# Mutations at the interface of an antibody Fv and a YjbQ family protein

The target was a YjbQ family protein from Thermoprotei.

Target sequence: MPNVLEIPMKGEYDVYDITHEISKYAKENNVQNGIIIVYSKDPLVRFITIEYDADLLLDFKKLLSEIAGDNRFLKASILSPSITIPVINGRLELGSFQQIVVLDLNEREGTRKICFLAVEY

Starting Fv, numbered sequentially along each chain: VH: QVHLQQSGAELMKPGASVKISCKATGYSANQLYLEWVKQRPGHGLEWLGEIYPRNGKTHYNEKFKGKATFTTDTSSNTAYMQLSSLTSEDSAVYYCSRAGDGGAMDYWGQGTSVTVSS VL: DIVMTQATPSIPVTPGESVSISCRSNKSLLQDGDVSYLYWFLQRPGQSPRLLIFRVSNRFSGVPDRFSGSGSGTAFTLRISRVEAADVGIYFCLQISDEPYTFGAGTKLELK

Folding the sequences together gives this model.
Amino acid sequence: MPNVLEIPMKGEYDVYDITHEISKYAKENNVQNGIIIVYSKDPLVRFITIEYDADLLLDFKKLLSEIAGDNRFLKASILSPSITIPVINGRLELGSFQQIVVLDLNEREGTRKICFLAVEY
Amino acid sequence: QVHLQQSGAELMKPGASVKISCKATGYSANQLYLEWVKQRPGHGLEWLGEIYPRNGKTHYNEKFKGKATFTTDTSSNTAYMQLSSLTSEDSAVYYCSRAGDGGAMDYWGQGTSVTVSS
Amino acid sequence: DIVMTQATPSIPVTPGESVSISCRSNKSLLQDGDVSYLYWFLQRPGQSPRLLIFRVSNRFSGVPDRFSGSGSGTAFTLRISRVEAADVGIYFCLQISDEPYTFGAGTKLELK
């Protein structure tokens, strides 16, 4: 059964570092070796792997606007609705200084549902 | 806009129980972990544990297991901590805090002073 | 349990000075992605703690850029450039890399 995390987000390119919640999910479910799938059914909620740094995140937002203009669904189409994280010896296999970041492309503030699913070996 | 409002100060006798409330506004309390922290004068801060209000999942600091009990009422957007079998060691200020981005304790209640008389 | 040590309990300071506050752990705080889950808080007199820095070096919203954090693994530093009177209070570090989450004992910043 997937776990569902509901987070308050402001819309308008709001970001949320969800890495710690994924780590807690893995620990709570005793995932030692396997994968965790993190996804959302919201068509305007997306996932990126990036350092959670204010300047870098601002530059990322500018880059999206340069590529896709003001069309939020076009921006969403080039980003991932899910992310798969390997777990080895109880640890998430992330690159150095990388966080898993939720990007909210919705116009208005609201609750965003983030789903977790673990597959253990 | 996010605000955590705690219940008022309590003067208690040894052996009694007390229940502290923490009401969230500006977000739905069932969305994020809520942390409980104890501060004794001159002794710093101690993490008591946390609760995820949506499903009631708790993690307790083993030192306080059996002393502190966390509950929630999601319809009123309020979390509670009960302290049982009070002693002078339980005299402290108790805080609730929200676990935001990456687990950060980003917003704190104003604190609730509990005084256990001898 | 992970023990967080702030070796200096009090630092006297003159407004305009720069100051560094140290925090050390007895075990590595490195977690997923080589990230240390180390946080800094300020508690002004009569107030609840307030988040300044999350995950070592990231300033929380509304925190001036004269606050900066650095470190990795077991050794961490909060630097405050051009200290102001409003910066007086007790600074705590916190780790959430492993349960139970633990705070340092605090470093009091006070005017000379």

All structures and binding effects described here were computed, and only experiments could confirm them.

## Round 1: heavy p.Gln31Phe and p.Leu32Arg, light p.Asp34Gly

This variant ranked far lower than the starting design. In the parent, heavy Gln31 and Leu32 in CDR-H1 lay against target Pro8, Gln31 hydrogen-bonded to target Thr111, and light Asp34 to target Ser96. The mutant could not be placed reliably, leaving the cause unresolved.

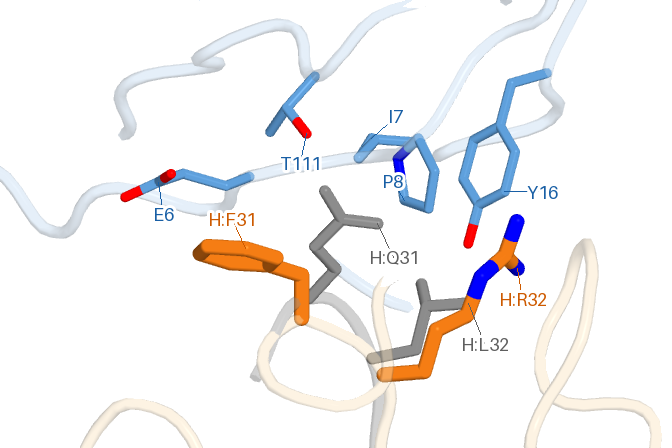
Heavy p.Gln31Phe and p.Leu32Arg near target Pro8, Tyr16 and Thr111, with old side chains gray, new ones orange and target residues blue. Only one of the repeated predictions is pictured each time, with dashes for its possible hydrogen bonds; the text counts only contacts that most of the models share.

## Round 2: heavy p.Leu32Phe and p.Lys57Ser

The pair came out behind in the prediction. Heavy Leu32 had rested against target Pro8 and Tyr16, and heavy Lys57 in CDR-H2 against target Glu28. No dependable complex emerged, so crowding by the ring and loss of a positive charge both remained conjectures.

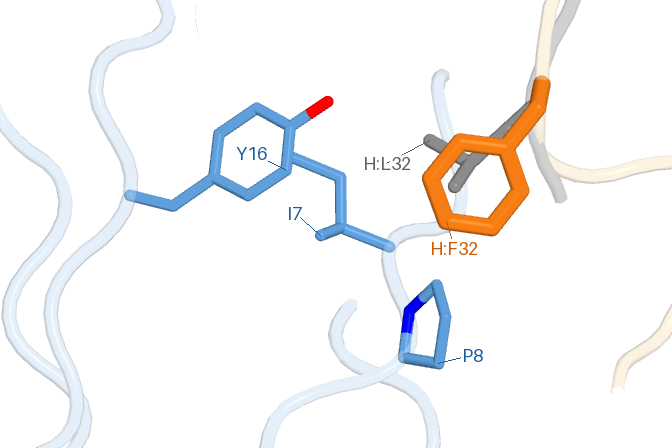
Heavy p.Leu32Phe beside target Ile7, Pro8 and Tyr16.

## Round 3: heavy p.Gln31Phe and p.Ala99Glu

The predicted effect was positive, and this variant became the parent. In CDR-H3, heavy Ala99 had only grazed target Tyr16, whereas glutamate formed a salt bridge with target Lys24, despite lying near the similarly charged target Glu21. Heavy Phe31 lost the glutamine's hydrogen bond and merely brushed target Glu6 and Pro8. The salt bridge was the likelier benefit, although neither mutation was tested alone.

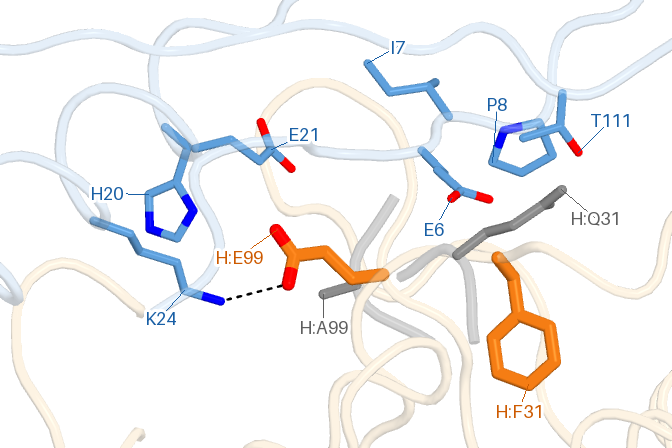
Heavy p.Gln31Phe and p.Ala99Glu with target Glu6, Pro8, Glu21 and Lys24.

## Round 4: heavy p.Leu32Pro and p.Asp101Pro

The double proline variant ranked higher and replaced the parent. Heavy Pro32 kept the leucine's contacts with target Leu5 and Ile7 but not those with Tyr16 and Glu21. In CDR-H3, heavy Pro101 stayed against target Tyr16 and Tyr52, giving up the aspartate's hydrogen bond to the latter. Light Arg55 gained hydrogen bonds to target Gln99 and the Tyr52 backbone. Proline is nonpolar and restricts the backbone, so it may have steadied either loop against these hydrophobic residues.

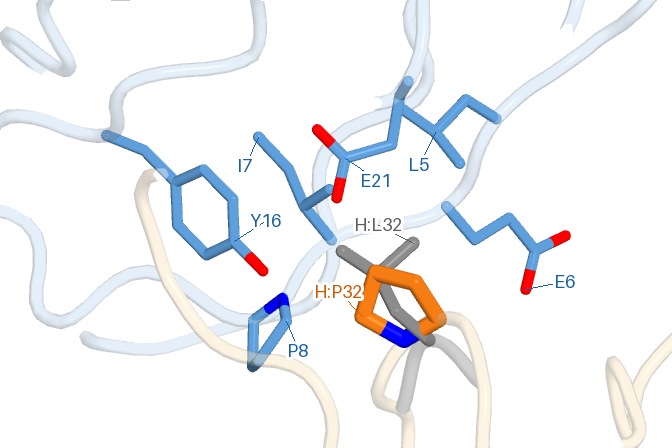
Heavy p.Leu32Pro beside target Leu5, Ile7, Tyr16 and Glu21.

## Round 5: heavy p.Ser28Asn and p.Pro32Gly

These CDR-H1 mutations came out far behind in the prediction. Heavy Ser28 had touched target Pro8, and heavy Pro32 target Leu5 and Ile7; neither replacement held a lasting contact. Glycine, flexible and without a side chain, may have loosened the loop.

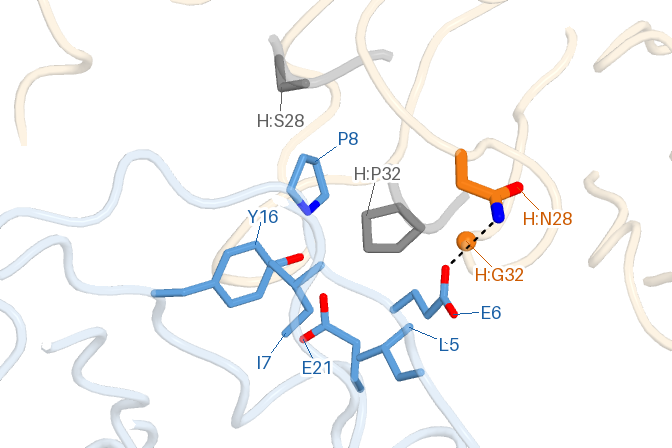
Heavy p.Pro32Gly and p.Ser28Asn near target Leu5, Ile7 and Pro8.

## Round 6: heavy p.Tyr27Phe and p.Tyr52Leu

Replacing both tyrosines had a negative predicted effect. The ring at heavy position 27 moved from target Met9, Lys10 and Glu109 to Pro8. In CDR-H2, heavy Leu52 only skimmed target Leu5 and lost the tyrosine's hydrogen bond to the target Glu6 backbone. Either missing hydroxyl could have contributed.

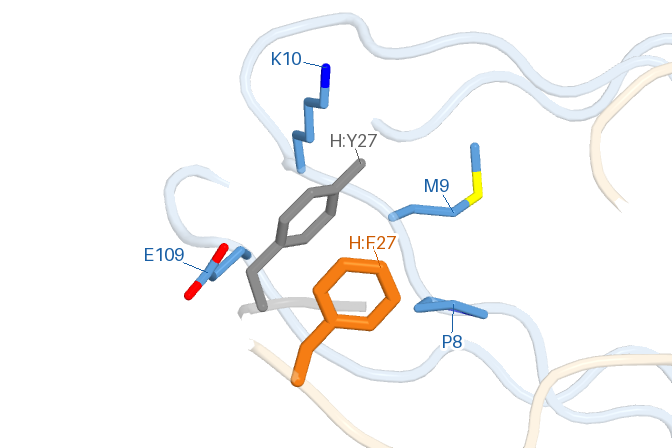
Heavy p.Tyr27Phe with target Pro8, Met9, Lys10 and Glu109.

## Round 7: heavy p.Asn30Ala and p.Gly103Thr, light p.Ser97Thr

The combination ranked lower. Alanine at heavy position 30 could not keep the asparagine's hydrogen bond to target Thr111, and heavy Thr103 lost the glycine's faint contact with target His20. In CDR-L3, light Thr97 gained a backbone hydrogen bond to target Lys27, apparently too little to compensate.

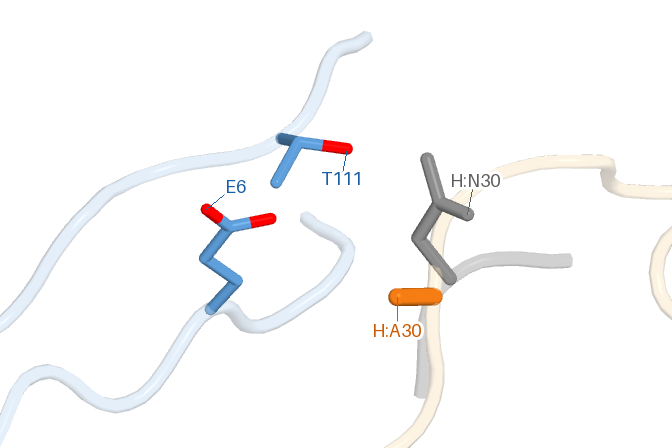
Heavy p.Asn30Ala beside target Glu6 and Thr111.

## Round 8: heavy p.Pro32Tyr and p.Lys57Asn, light p.Gln31Glu

A large negative effect was predicted. In the parent, heavy Pro32 met target Leu5 and Ile7, heavy Lys57 grazed target Glu28, and the light Gln31 backbone bonded to target Arg91. The mutant's placement was uncertain, but rounds 1 and 2 had also suggested that heavy position 32 disfavored large residues.

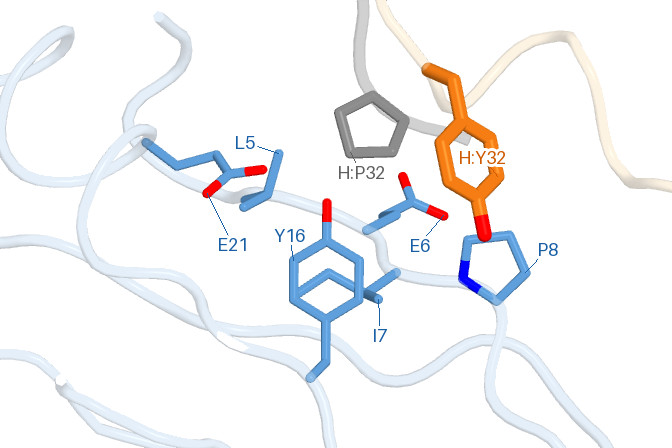
Heavy p.Pro32Tyr near target Leu5, Ile7 and Pro8.

## Round 9: heavy p.Tyr33Glu, light p.Leu30Glu

The two glutamates ranked about level with the parent, which was retained. Heavy Glu33 replaced the tyrosine's packing against target Lys24 with a salt bridge, while light Glu30 lost the leucine's backbone hydrogen bond to target Arg91. Gains and losses may have cancelled.

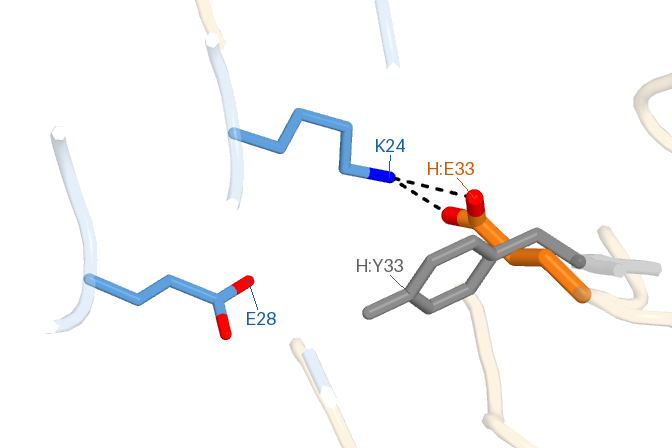
Heavy p.Tyr33Glu with target Lys24 and Glu28.

## Round 10: heavy p.Pro101Tyr, light p.Arg55Asn

This variant fell far behind in the prediction. Heavy Pro101 had lain against target Tyr16 and Tyr52, while light Arg55 in CDR-L2 had formed a salt bridge with target Asp17 and hydrogen-bonded to target Gln99. Asparagine lacks arginine's reach and charge, but without a trustworthy complex this explanation stayed tentative.

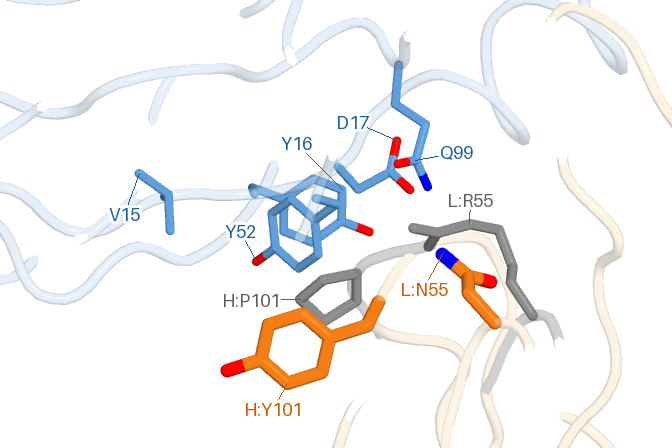
Heavy p.Pro101Tyr and light p.Arg55Asn near target Tyr16, Asp17, Tyr52 and Gln99.

## Round 11: heavy p.Arg54His and p.Gly103Asn

Together, these mutations ranked much lower. Heavy His54 in CDR-H2 still touched target Glu6 but lacked the arginine's salt bridge, as expected of a shorter, mostly neutral residue. Heavy Asn103 made no persistent contact, and neighboring Gly102 lost its backbone hydrogen bond to target Asp17. Either disruption could have been costly.

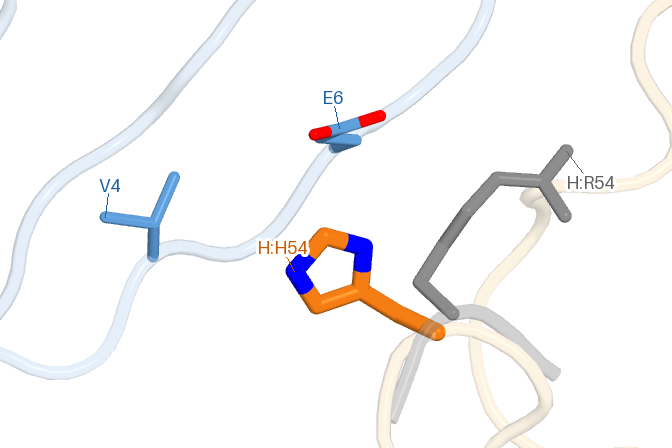
Heavy p.Arg54His beside target Val4 and Glu6.

## Round 12: heavy p.Pro53Leu and p.Glu99Leu, light p.Gly33Asn

The predicted effect was roughly neutral, and the parent stayed. Heavy position 53 made no steady contact either way, while heavy Leu99 lost the glutamate's bonds to target His20 and Lys24. In CDR-L1, light Asn33 kept the backbone bond to target Phe97, touched target Leu94 and hydrogen-bonded to the target Gln98 backbone. These gains, with a new salt bridge from light Asp32 to target Arg91, perhaps offset the loss.

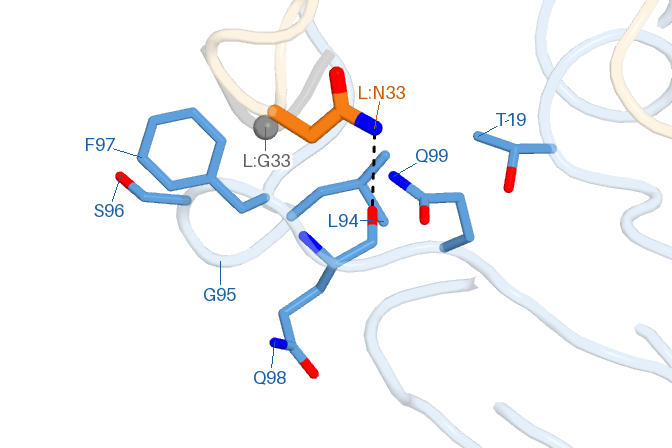
Light p.Gly33Asn with target Leu94, Phe97 and Gln98.

## Round 13: heavy p.Glu99Arg and p.Pro101Val

This CDR-H3 pair ranked far below the parent. No reliable binding geometry was obtained. Arginine would have put a positive charge where heavy Glu99 had paired with target Lys24, and valine would have relaxed the backbone beside target Tyr16 and Tyr52.

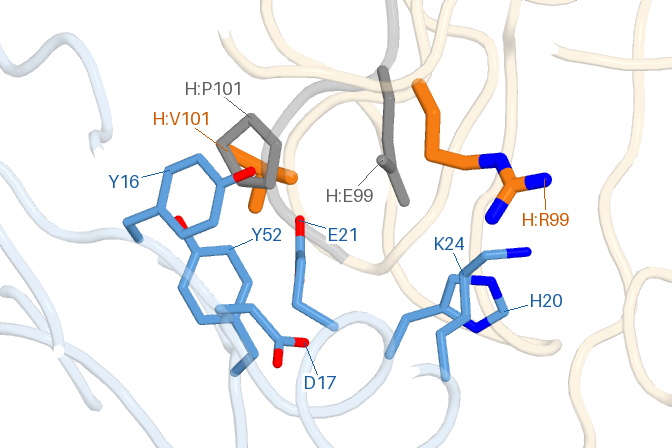
Heavy p.Glu99Arg and p.Pro101Val near target Tyr16, Glu21, Lys24 and Tyr52.

## Round 14: heavy p.Pro101Met and p.Gly102His, light p.Arg55Leu

The predicted effect was strongly negative. Heavy Pro101 had met the target tyrosines, while the heavy Gly102 backbone and light Arg55 side chain had both engaged target Asp17. Added bulk and lost charge may have disturbed this patch, although the modelled complex was too uncertain to show it.

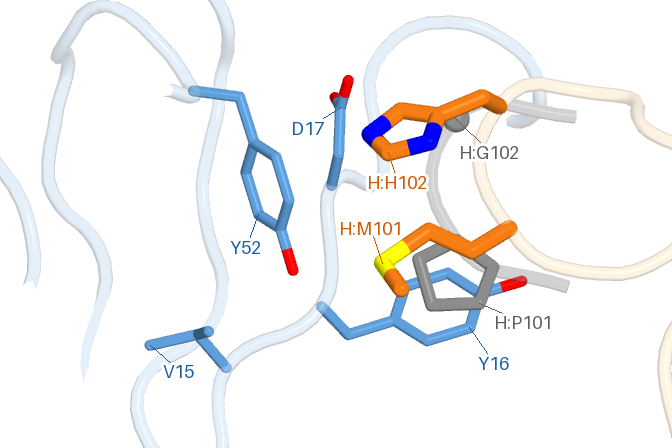
Heavy p.Pro101Met and p.Gly102His near target Tyr16, Asp17 and Tyr52.

## Round 15: heavy p.Asn30Arg, light p.Leu30Val and p.Ile96Gly

The variant came out ahead in the prediction and became the parent. Heavy Arg30 traded the asparagine's hydrogen bond to target Thr111 for packing against it and a salt bridge with target Glu6. Light Val30 and Gly96 preserved backbone hydrogen bonds to target Arg91 and His20, respectively, although the isoleucine's packing was lost. The new charge pair was a plausible but unisolated cause.

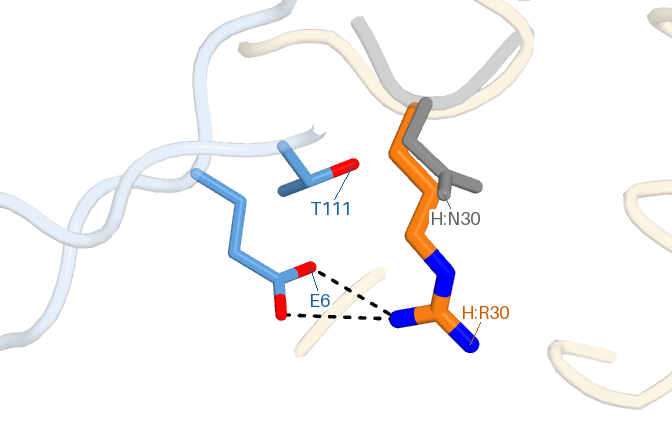
Heavy p.Asn30Arg with target Glu6 and Thr111.

## Round 16: heavy p.Glu99Leu, light p.Asp32Glu

This pair ranked lower. Heavy Leu99 touched target Lys24 but lost the salt bridge and the hydrogen bond to target His20, although light Glu99 now paired with that lysine. The longer light Glu32 kept the aspartate's hydrogen bond to target Ser23 but lost that to the target Leu92 backbone. Unlike in round 12, the contacts gained apparently fell short.

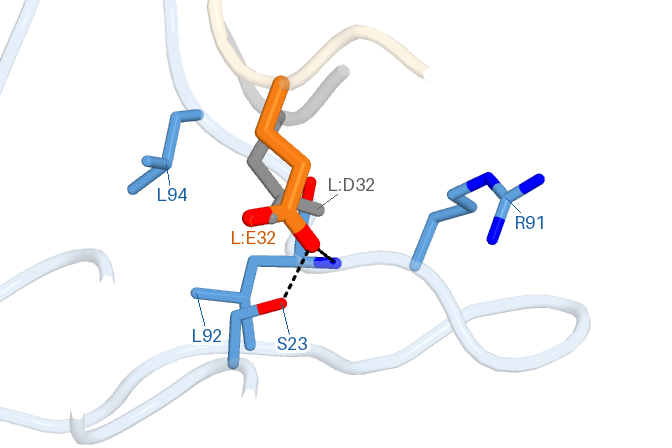
Light p.Asp32Glu beside target Ser23, Arg91 and Leu92.

## Round 17: heavy p.Ser28Pro and p.Pro101Val

These mutations came out far behind in the prediction. Heavy Pro28 still met target Pro8, and heavy Val101 still met target Tyr16 and Tyr52. Heavy Phe31 and Pro32 lost contact with target Pro8 and Ile7, respectively, hinting at a shifted CDR-H1, but the contacts did not fully explain so large a drop.

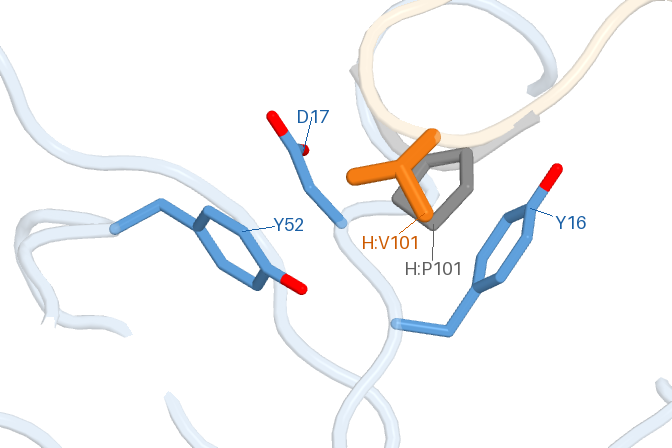
Heavy p.Pro101Val with target Tyr16, Asp17 and Tyr52.

## The resulting design

The best design combined the mutations of rounds 3, 4 and 15. It ranked far higher than the starting Fv, and its interface was predicted with confidence.

Final sequence: VH: QVHLQQSGAELMKPGASVKISCKATGYSARFPYLEWVKQRPGHGLEWLGEIYPRNGKTHYNEKFKGKATFTTDTSSNTAYMQLSSLTSEDSAVYYCSREGPGGAMDYWGQGTSVTVSS VL: DIVMTQATPSIPVTPGESVSISCRSNKSLVQDGDVSYLYWFLQRPGQSPRLLIFRVSNRFSGVPDRFSGSGSGTAFTLRISRVEAADVGIYFCLQGSDEPYTFGAGTKLELK

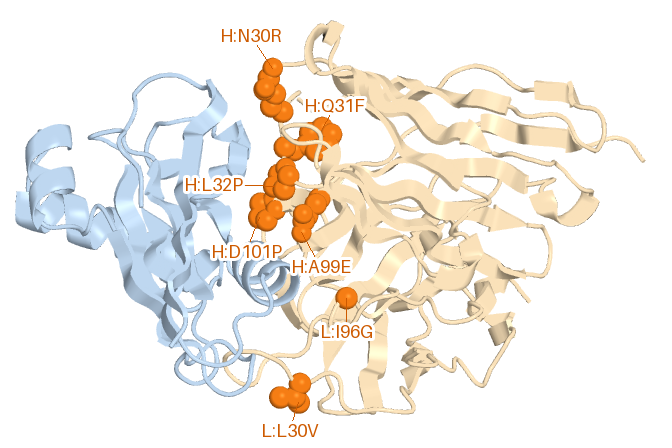
The final complex, with the target pale blue, the binder pale orange and side chains differing from the start as orange spheres.

## What the predictions favored

Because mutations were always combined, each preference was an inference. Along the target's N-terminal strand, the predictions favored arginines at heavy positions 30 and 54 for Glu6, a compact proline at heavy 32 for Leu5 and Ile7, and tyrosine at heavy 52 to hydrogen-bond to the backbone. On the target helix, Lys24 was best met by glutamates at heavy 50 and 99. Around target Tyr16, Asp17, Tyr52 and Gln99, the preferred residues were heavy Pro101, heavy Gly102 and light Arg55, while the short light Asp32 suited target Ser23 and Leu92.

The predictions argued against large residues or glycine at heavy 32, arginine at heavy 99, replacing heavy Pro101 or light Arg55, and adding side chains at heavy Gly102 or Gly103.